Mutating an antibody against an LprI-domain protein

The target was a lysozyme inhibitor LprI N-terminal domain-containing protein from Hyphomicrobiaceae, possibly just one domain of it, with this sequence: MIKMFYARSVIRPTAVAVLLALSTSAMTVSSAQAASHPSFNCRYADHITEYAICSSYWLGKLDRRMAYWFRKSMIRARHFGYARQERHEQRAWLRQRKACGGYKKCIARKYRQRIRILRNRATHV

The starting binder was an antibody Fv, with these heavy-chain and light-chain variable domains: VH: QVQLKESGPGLVAPSQSLSITCTVSGFELARQNINWVRQPPEKGLEWLGMIRRLGSALYNSALKSRLSITKDNSKSQVFLKMNSLQTDDTARYYCAMDAGGRGGDYWGQGTLVTVSA VL: NIMMTQSPSSLAVSAGEKVTMSCKSSQSLTLRDGKQYYLAWYQQKPGQSPKLLIYWASTRQSGVPDRFTGSGSGTDFTLTINSVQTEDLAVYYCHQYLSSDTFGGGTKLEIK

The predicted pose of the binder on its target:
């Protein structure tokens, strides 16, 4: 039902605009539009935020990048004795991401901000 | 004890729509993912899709344009709808529970759907 | 989609023999963290629904005899039945549930 509603939402413009939008989407159906491959299995996503990440190639890429830098930052955190603090901050950040709901621009901004923080920690003292 | 039971029309004419109901018991439908799988006579298994516990469905991409999976948690029922049936849609249709990341740990008996003019 | 190839398509053995069957995927069945393989094995006896034997490639479902063993990693997976019983007559299917679920074509096991 929601998926059918999304298809109808695409046709909010005049019939001509809807047809052009649908034609544009269909013209390449380049199966090269890569699927989303985040760091979690989308089969078991159970929140609107995770659904949005799973429906967007770019959000999936941002999630993988964030997960990479989190793993790197955890290596340093364990070595220097702040692993518990780093995990706590990551859980807090995940709640901030969840607060975006399904709004993809919000989610993307949270990812970019978090990646900067984690990369800086992983590469600096 | 976990049970799933499919109920469908038996015989359907080509170009018509299929509706199958999966009635579940022994678990809370709101907490589990449910798969739909079909098996043509004398052939292998084909995943059709699933409904995740919060009500979002995933579909086999080859069939997505013809499928709709929904549920009613209060009735403990999951619904499969498939449009534009052809004779090669003749199969036994199963629903299967996926608990805890196991894929498909409990299956119904399946219901046979024959598509014939 | 991830293609799943099972081999052999059928085999016949005597009771008590060891059976090995293969399932190969067109891409790795784990996430980039390498923690879990999203691969399951099912047994389908004649006239019955599929029954889960193994999940996460190697974890035996509760109630499944220990003669059934799942192994493998990456793209190559194996189901082994260490001492086949007459009741093991079935078709065995592998199933990937990482992305847009697919099943292998099945391996039919017959007892001589």
């Amino acid at each position: 039902m929601i998926k059918m509603f999304y298809a109808r939402s695409v046709i909010r413009p005049t019939a001509v605009a809807v047809l052009l939008a649908l034609s544009t989407s269909a013209m390449t159906v380049s199966s090269a539009q890569a699927a989303s491959h985040p760091s979690f299995n989308c089969r078991y996503a159970d929140h609107i935020t995770e659904y949005a990440i799973c429906s967007s190639y770019w959000l999936g890429k941002l999630d993988r990048r964030m997960a990479y830098w989190f793993r790197k930052s955890m290596i340093r955190a364990r070595h220097f004795g702040y692993a518990r603090q780093e995990r706590h901050e990551q859980r807090a950040w995940l709640r901030q991401r969840k607060a975006c709901g399904g709004y993809k621009k919000c989610i993307a901004r949270k990812y970019r901000q978090r990646i900067r923080i984690l990369r800086n920690r992983a590469t600096h003292v | 004890q976990v049970q799933l039971k499919e109920s469908g029309p038996g015989l359907v004419a080509p170009s018509q729509s299929l509706s199958i109901t999966c009635t579940v018991s022994g678990f809370e439908l709101a907490r589990q993912n449910i798969n739909w799988v079909r098996q043509p006579p004398e052939k292998g298994l084909e995943w059709l899709g699933m409904i995740r516990r919060l009500g979002s469905a995933l579909y086999n991409s080859a069939l997505k344009s013809r499928l709709s999976i929904t549920k009613d948690n209060s009735k403990s029922q999951v619904f499969l709808k498939m449009n534009s049936l052809q004779t090669d849609d003749t199969a036994r249709y199963y629903c299967a529970m996926d608990a805890g990341g196991r894929g498909g740990d409990y299956w119904g008996q399946g219901t046979l759907v024959t598509v014939s003019a | 989609n991830i293609m799943m190839t099972q081999s052999p398509s059928s085999l016949a053995v005597s009771a008590g023999e060891k059976v090995t069957m293969s399932c190969k995927s067109s891409q790795s069945l784990t996430l980039r963290d390498g923690k879990q393989y999203y691969l399951a094995w099912y047994q389908q006896k004649p006239g019955q629904s599929p029954k889960l034997l193994i999940y996460w490639a190697s974890t035996r479902q509760s109630g499944v005899p220990d003669r059934f063993t799942g192994s493998g990693s990456g793209t190559d997976f194996t189901l082994t039945i260490n001492s086949v019983q007459t009741e093991d007559l079935a078709v065995y299917y592998c199933h990937q549930y990482l992305s847009s679920d697919t099943f292998g074509g099945g391996t039919k096991l017959e007892i001589k």

The site centred on a target loop running from Pro38 to His47, with the helical residues Tyr51, Arg64, Ala67, Tyr68 and Arg71 nearby. In the starting complex, the heavy chain met the target's Cys42, Asp46 and Tyr51, the light chain met Phe40 and Asn41, and both reached Arg43 and Tyr44. Residues are numbered sequentially along each chain, without an antibody numbering scheme.

All structures and outcomes here were computed rather than measured, and real binding may differ. Each mutant was compared with the best design up to that point, which we will call the parent sequence.

1. Changing heavy-chain Arg52 to Lys, in CDR-H2, gave a predicted loss. The arginine had hydrogen-bonded to the backbone of the target's Cys42 and rested against Tyr51, whereas the mutant could not be placed reliably. Lysine kept the charge, so the spot probably called for more than that, perhaps arginine's flat, hydrogen-bonding tip.

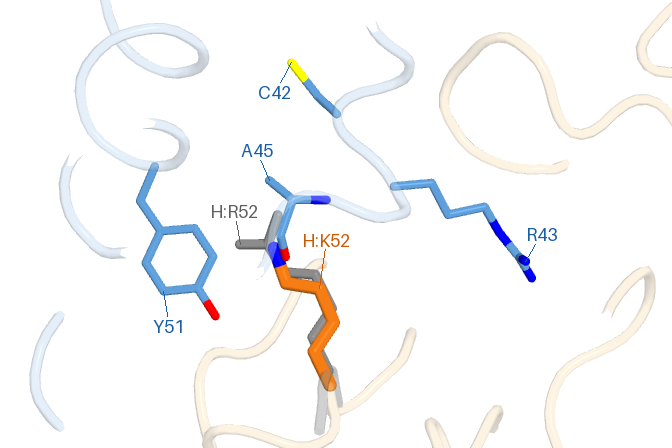
Heavy-chain Arg52 to Lys near target Cys42, Arg43, Ala45 and Tyr51, with the old side chain in gray, the new one in orange and target residues in blue. Here and below, any dashes link polar atoms that lie close in one sampled model; the text goes by what most predictions agree on, which may be fewer bonds.

2. Heavy-chain Arg52 to Phe, together with light-chain Asp101 to Glu in CDR-L3, led to a predicted loss. No dependable complex emerged. Phenylalanine could not donate a hydrogen bond to the target's Cys42, and the longer glutamate might have misaligned the salt bridge to Arg43. Either could have been responsible.

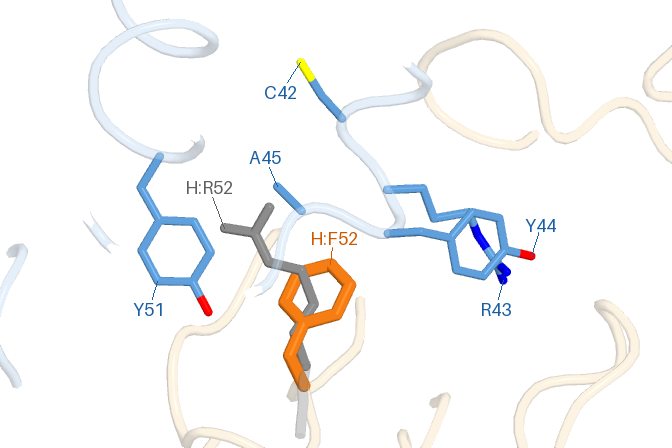
Heavy-chain Arg52 to Phe, with target Cys42, Arg43, Tyr44, Ala45 and Tyr51.

3. With light-chain Arg32 to Pro, in CDR-L1, the prediction was a loss. The arginine had made no consistent contact with the target, yet the mutant's placement became uncertain, so lost contacts did not explain it. Proline restricts the backbone and may have bent the loop out of shape.

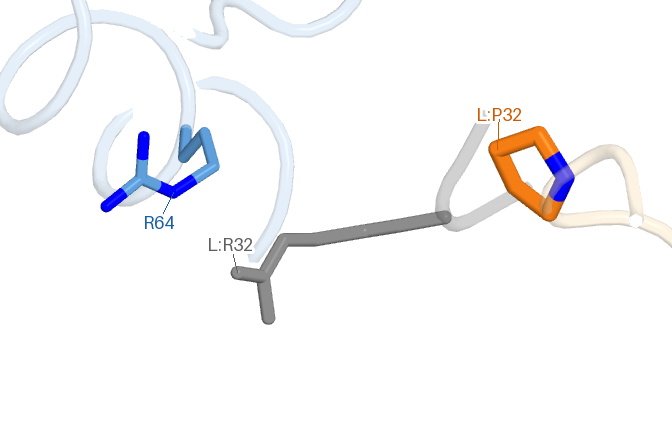
Light-chain Arg32 to Pro, with target Arg64.

4. Pairing heavy-chain Gly103 to Leu, in CDR-H3, with light-chain Asp101 to Phe produced a predicted loss. Both original residues had held the target's Arg43, the glycine through a backbone hydrogen bond and the aspartate through a salt bridge. The mutant had no trustworthy pose. Bulky, nonpolar side chains plausibly made poor surroundings for that charged residue.

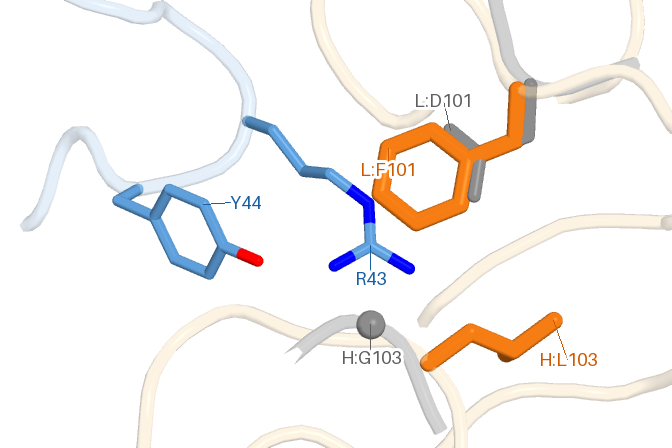
Heavy-chain Gly103 to Leu and light-chain Asp101 to Phe, with target Arg43 and Tyr44.

5. Heavy-chain Gly101 to Arg, in CDR-H3, brought a predicted gain. Glycine had only grazed the target's Tyr44, while arginine lay against it. The antibody also shifted, and heavy-chain Arg52 came into contact with target Arg43. A long side chain covering the aromatic ring was the likely benefit, and this mutant became the parent sequence.

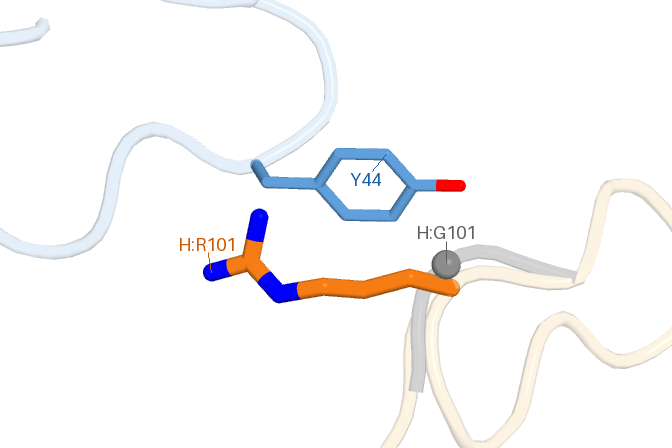
Heavy-chain Gly101 to Arg, with target Tyr44.

6. Combining heavy-chain Asn35 to Gln, light-chain Arg32 to Tyr and light-chain Tyr97 to Phe yielded a predicted gain. Gln35, in CDR-H1, kept the hydrogen bond to the target's Arg43. Phe97, in CDR-L3, kept the backbone hydrogen bond to Asn41 and the packing against Arg43 and Tyr44.

The visible difference was at light-chain position 32. In the parent sequence, its arginine had sat close to the like charge of target Arg71, whereas the neutral tyrosine nestled against Ser39, Arg64 and Arg71. Relief of repulsion was a reasonable explanation, though no mutation was isolated. All three were carried forward.

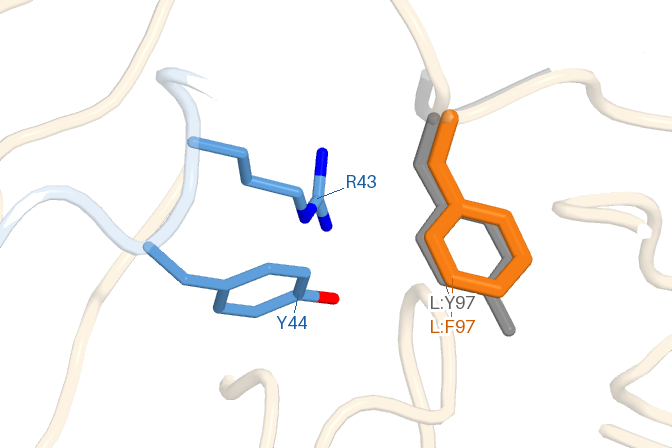
Light-chain Tyr97 to Phe, with target Arg43 and Tyr44.

7. Light-chain Leu31 to Val with light-chain Tyr32 to Pro resulted in a large predicted loss. These CDR-L1 neighbours had covered the target's Phe40 and its Ser39, Arg64 and Arg71, respectively, and the mutant could not be positioned with confidence. Suspicion fell on proline, which had already been unfavorable here and now also removed an aromatic ring.

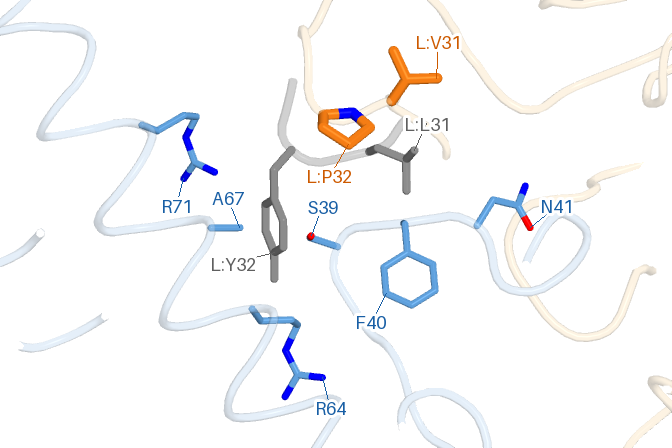
Light-chain Leu31 to Val and Tyr32 to Pro, with target Ser39, Phe40, Asn41, Arg64, Ala67 and Arg71.

8. Light-chain Leu31 to Val with light-chain Asp33 to Gly came out as a predicted gain. Where leucine had touched the target's Phe40, the shorter valine fitted against Ser39, Phe40 and Asn41. Asp33 had lacked a stable contact, and Gly33 merely brushed target Arg71, but light-chain Tyr32 now reached target Tyr68. A smaller residue and a more flexible backbone may together have let the loop settle closer. Both mutations entered the parent sequence, which also strengthened the case against proline in the previous mutant.

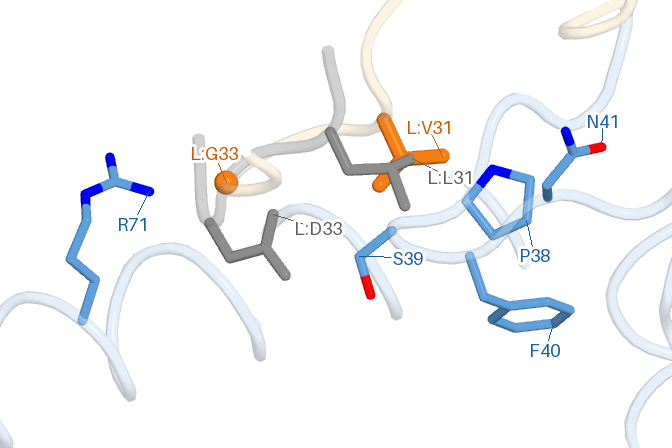
Light-chain Leu31 to Val and Asp33 to Gly, with target Pro38, Ser39, Phe40, Asn41 and Arg71.

9. Reverting heavy-chain Arg101 to Gly caused a large predicted loss. The side chain that had covered the target's Tyr44 was gone, and the complex was no longer well defined. Evidently the modelled interface still relied on this arginine, even after the light chain had changed.

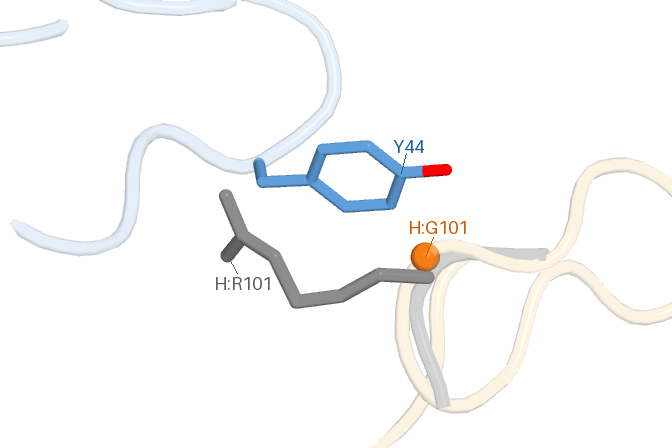
Heavy-chain Arg101 to Gly, with target Tyr44.

10. Light-chain Tyr38 to Gln, in CDR-L1, left the prediction essentially unchanged. Tyrosine had leaned on the target's Asn41 and Tyr44, and glutamine instead hydrogen-bonded to Asn41. The polar contact seemed to compensate for the lost packing, and the parent sequence kept its tyrosine.

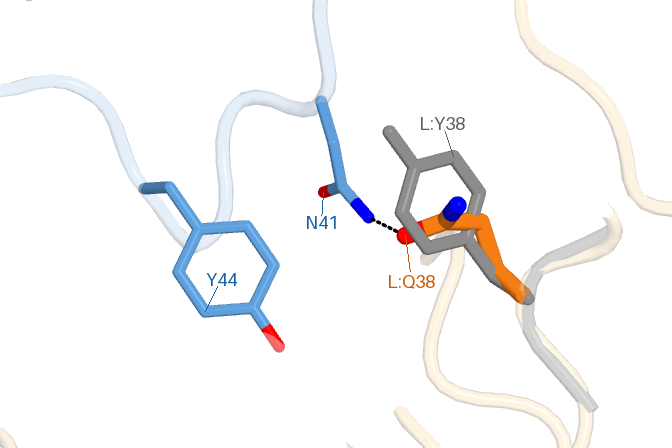
Light-chain Tyr38 to Gln, with target Asn41 and Tyr44.

11. A mutant carrying light-chain Val31 to Gly showed a large predicted loss. Glycine retained none of valine's steady contacts with the target's Ser39, Phe40 and Asn41. Light-chain Tyr32 picked up Phe40 and Asn41 but let go of Ala67 and Tyr68, and heavy-chain Arg52 lost touch with target Arg43. Valine therefore appeared both to fill its own space and to keep its neighbour against the helix.

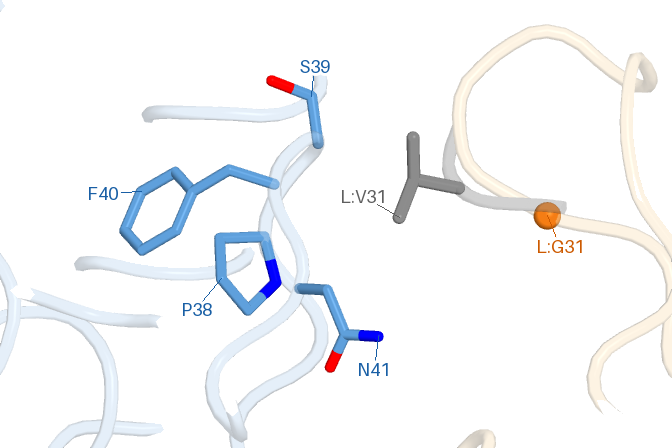
Light-chain Val31 to Gly, with target Pro38, Ser39, Phe40 and Asn41.

12. For light-chain Phe97 to His, a gain was predicted. Histidine preserved the backbone hydrogen bond to the target's Asn41 and the packing on Arg43 and Tyr44, and it added a hydrogen bond to Tyr44. Around target Arg43, heavy-chain Leu58 and light-chain Asp101 gained packing, while heavy-chain Arg52 and Gly103 lost their packing and backbone hydrogen bond, respectively. Light-chain Leu98 also met target Asn41. A compact ring with a well-placed polar atom apparently suited this spot, and His97 joined the parent sequence.

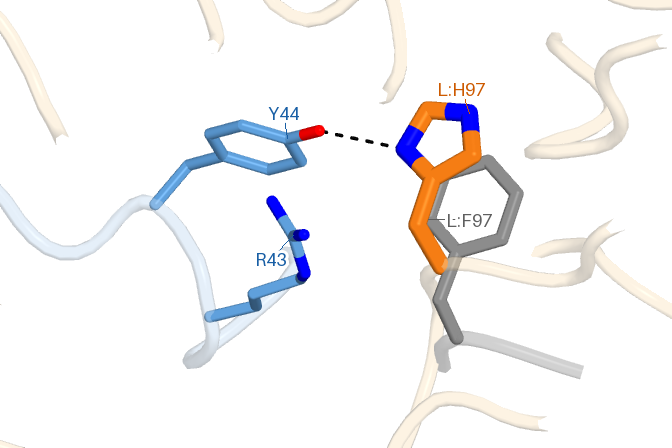
Light-chain Phe97 to His, with target Arg43 and Tyr44.

13. Heavy-chain Arg52 to Leu, heavy-chain Arg53 to Ile and light-chain Asp101 to Ser together gave a large predicted loss. They removed the groups that had hydrogen-bonded to the target's Cys42 and formed salt bridges with Asp46 and Arg43. No reliable arrangement was found. Stripping these polar anchors was the probable cause, but their separate shares remained unknown.

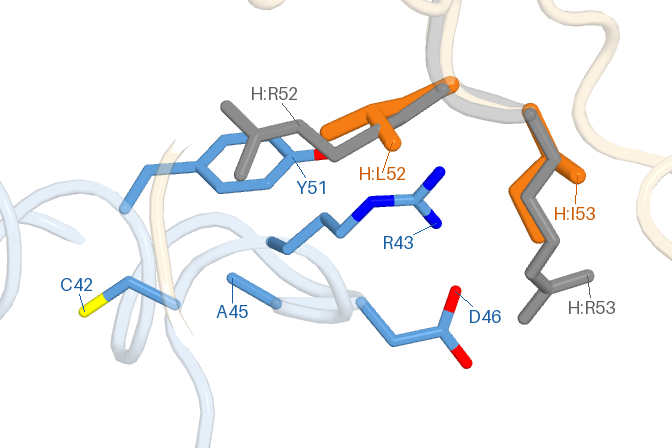
Heavy-chain Arg52 to Leu and Arg53 to Ile, with target Cys42, Arg43, Ala45, Asp46 and Tyr51.

14. A switch of light-chain Tyr32 to Ile registered as a predicted loss. Tyrosine had spanned the target's Ser39, Arg64, Ala67 and Tyr68, while isoleucine reached only Arg64. Being hydrophobic was apparently not enough, and bridging the target's loop and helix seemed to take a broad ring.

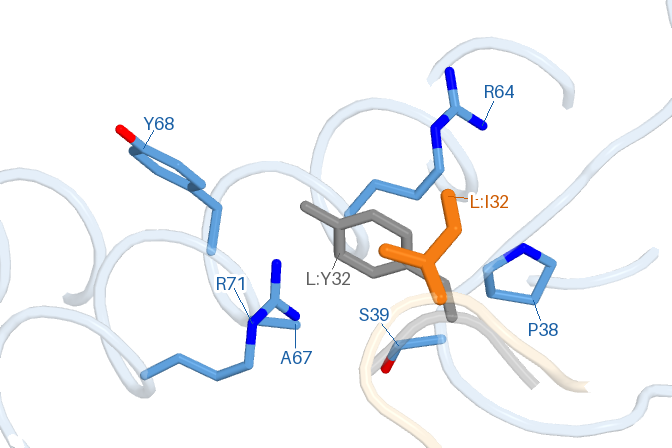
Light-chain Tyr32 to Ile, with target Pro38, Ser39, Arg64, Ala67, Tyr68 and Arg71.

15. Three light-chain mutations, Val31 to Leu, Gln61 to Tyr and His97 to Trp, amounted to a large predicted loss. Leu31 touched the same target residues as valine, and position 61, in CDR-L2, had no regular contact either way. Trp97 kept the packing and the backbone bond but lacked the hydrogen bond to target Tyr44. Heavy-chain Asp98 also lost its hold on Tyr44, and heavy-chain Arg53 stopped packing against target Asp46. The bulky tryptophan may have disturbed the centre of the interface, although it was not tested alone.

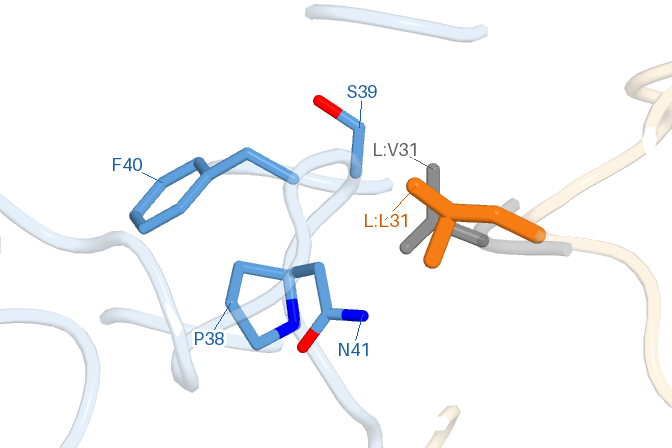
Light-chain Val31 to Leu, with target Pro38, Ser39, Phe40 and Asn41.

16. Heavy-chain Arg101 to Ile, heavy-chain Gly103 to Ser and light-chain Tyr32 to Asp ended in a predicted loss. Arg101 had packed against the target's Tyr44 and bonded to its backbone, and Gly103 had skimmed Arg43 and Tyr44. Neither replacement made a lasting contact. The antibody shifted, and heavy-chain Asp98 also released Tyr44. Light-chain Asp32 touched only target Arg64, with no salt bridge despite the opposite charges. Weaker coverage of both Tyr44 and the helix probably contributed.

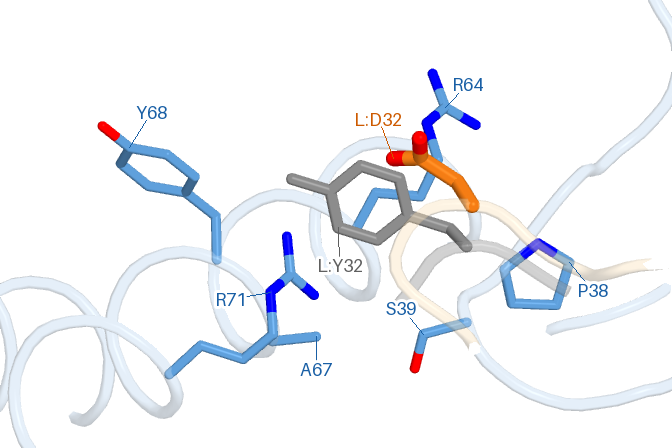
Light-chain Tyr32 to Asp, with target Pro38, Ser39, Arg64, Ala67, Tyr68 and Arg71.

17. Heavy-chain Gln35 to Arg with light-chain Leu98 to Gln, in CDR-L3, met with a large predicted loss. Gln35 had hydrogen-bonded to the target's Arg43, whereas arginine put a like charge beside it and bonded to Tyr44 instead. Gln98 traded packing on target Asn41 for a backbone hydrogen bond. As the pose moved, heavy-chain Met50 slid from target Arg43 to Tyr44, heavy-chain Arg53 lost its salt bridge to Asp46, and heavy-chain Ser56 left Tyr51. Repulsion was the likelier cause, though the two mutations were not separated.

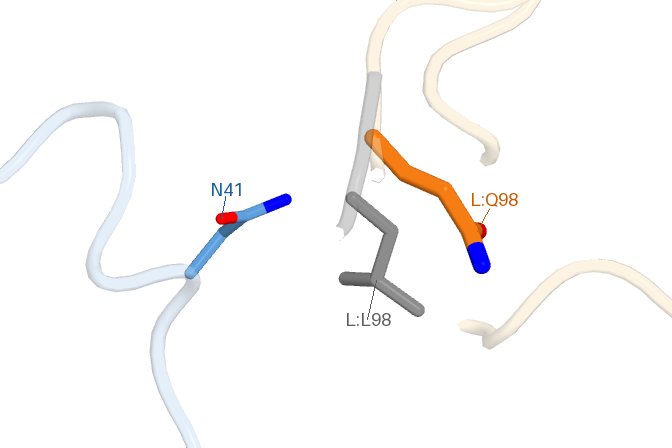
Light-chain Leu98 to Gln, with target Asn41.

The best design overall was mutant 12, with this sequence: VH: QVQLKESGPGLVAPSQSLSITCTVSGFELARQNIQWVRQPPEKGLEWLGMIRRLGSALYNSALKSRLSITKDNSKSQVFLKMNSLQTDDTARYYCAMDAGRRGGDYWGQGTLVTVSA VL: NIMMTQSPSSLAVSAGEKVTMSCKSSQSLTVYGGKQYYLAWYQQKPGQSPKLLIYWASTRQSGVPDRFTGSGSGTDFTLTINSVQTEDLAVYYCHQHLSSDTFGGGTKLEIK

It carried heavy-chain Asn35 to Gln and Gly101 to Arg, along with light-chain Leu31 to Val, Arg32 to Tyr, Asp33 to Gly and Tyr97 to His. Together they gave a large predicted gain over the start, with moderate confidence in the modelled interface.

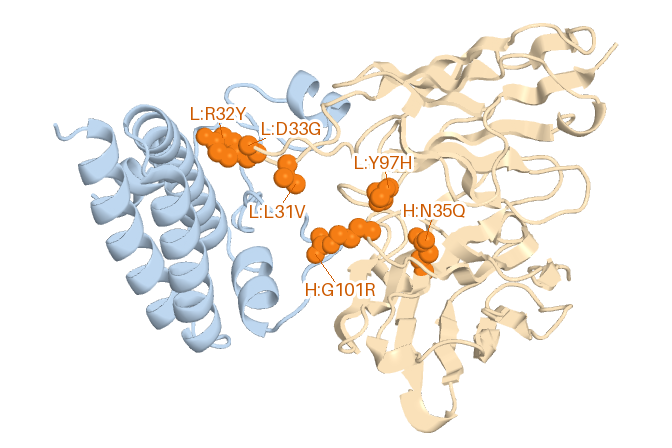
The final complex, with the target in pale blue, the binder in pale orange and the side chains that differ from the start as orange spheres.

So what did this target want? The predictions favored designs that surrounded its Arg43 with acidic and neutral polar partners, namely heavy-chain Asp98 and Gln35 and light-chain Asp101. At its Tyr44, they favored side chains that both packed and hydrogen-bonded, heavy-chain Arg101 and light-chain His97. The leading designs kept heavy-chain Arg52 against target Cys42 and Tyr51, and heavy-chain Arg53 paired with target Asp46. In CDR-L1, the preferred combination was a compact hydrophobic Val31 against target Ser39 to Asn41, an aromatic Tyr32 reaching the helix, and a flexible Gly33, while position 38 accepted either tyrosine or glutamine.

The predictions argued against replacing heavy-chain Arg52, putting proline or a smaller side chain at light-chain position 32, and using glycine at light-chain 31 or heavy-chain 101. More tentatively, since these mutations came in groups, they also disfavored replacing light-chain Asp101, tryptophan at light-chain 97, and a positive charge at heavy-chain 35, right beside the target's Arg43.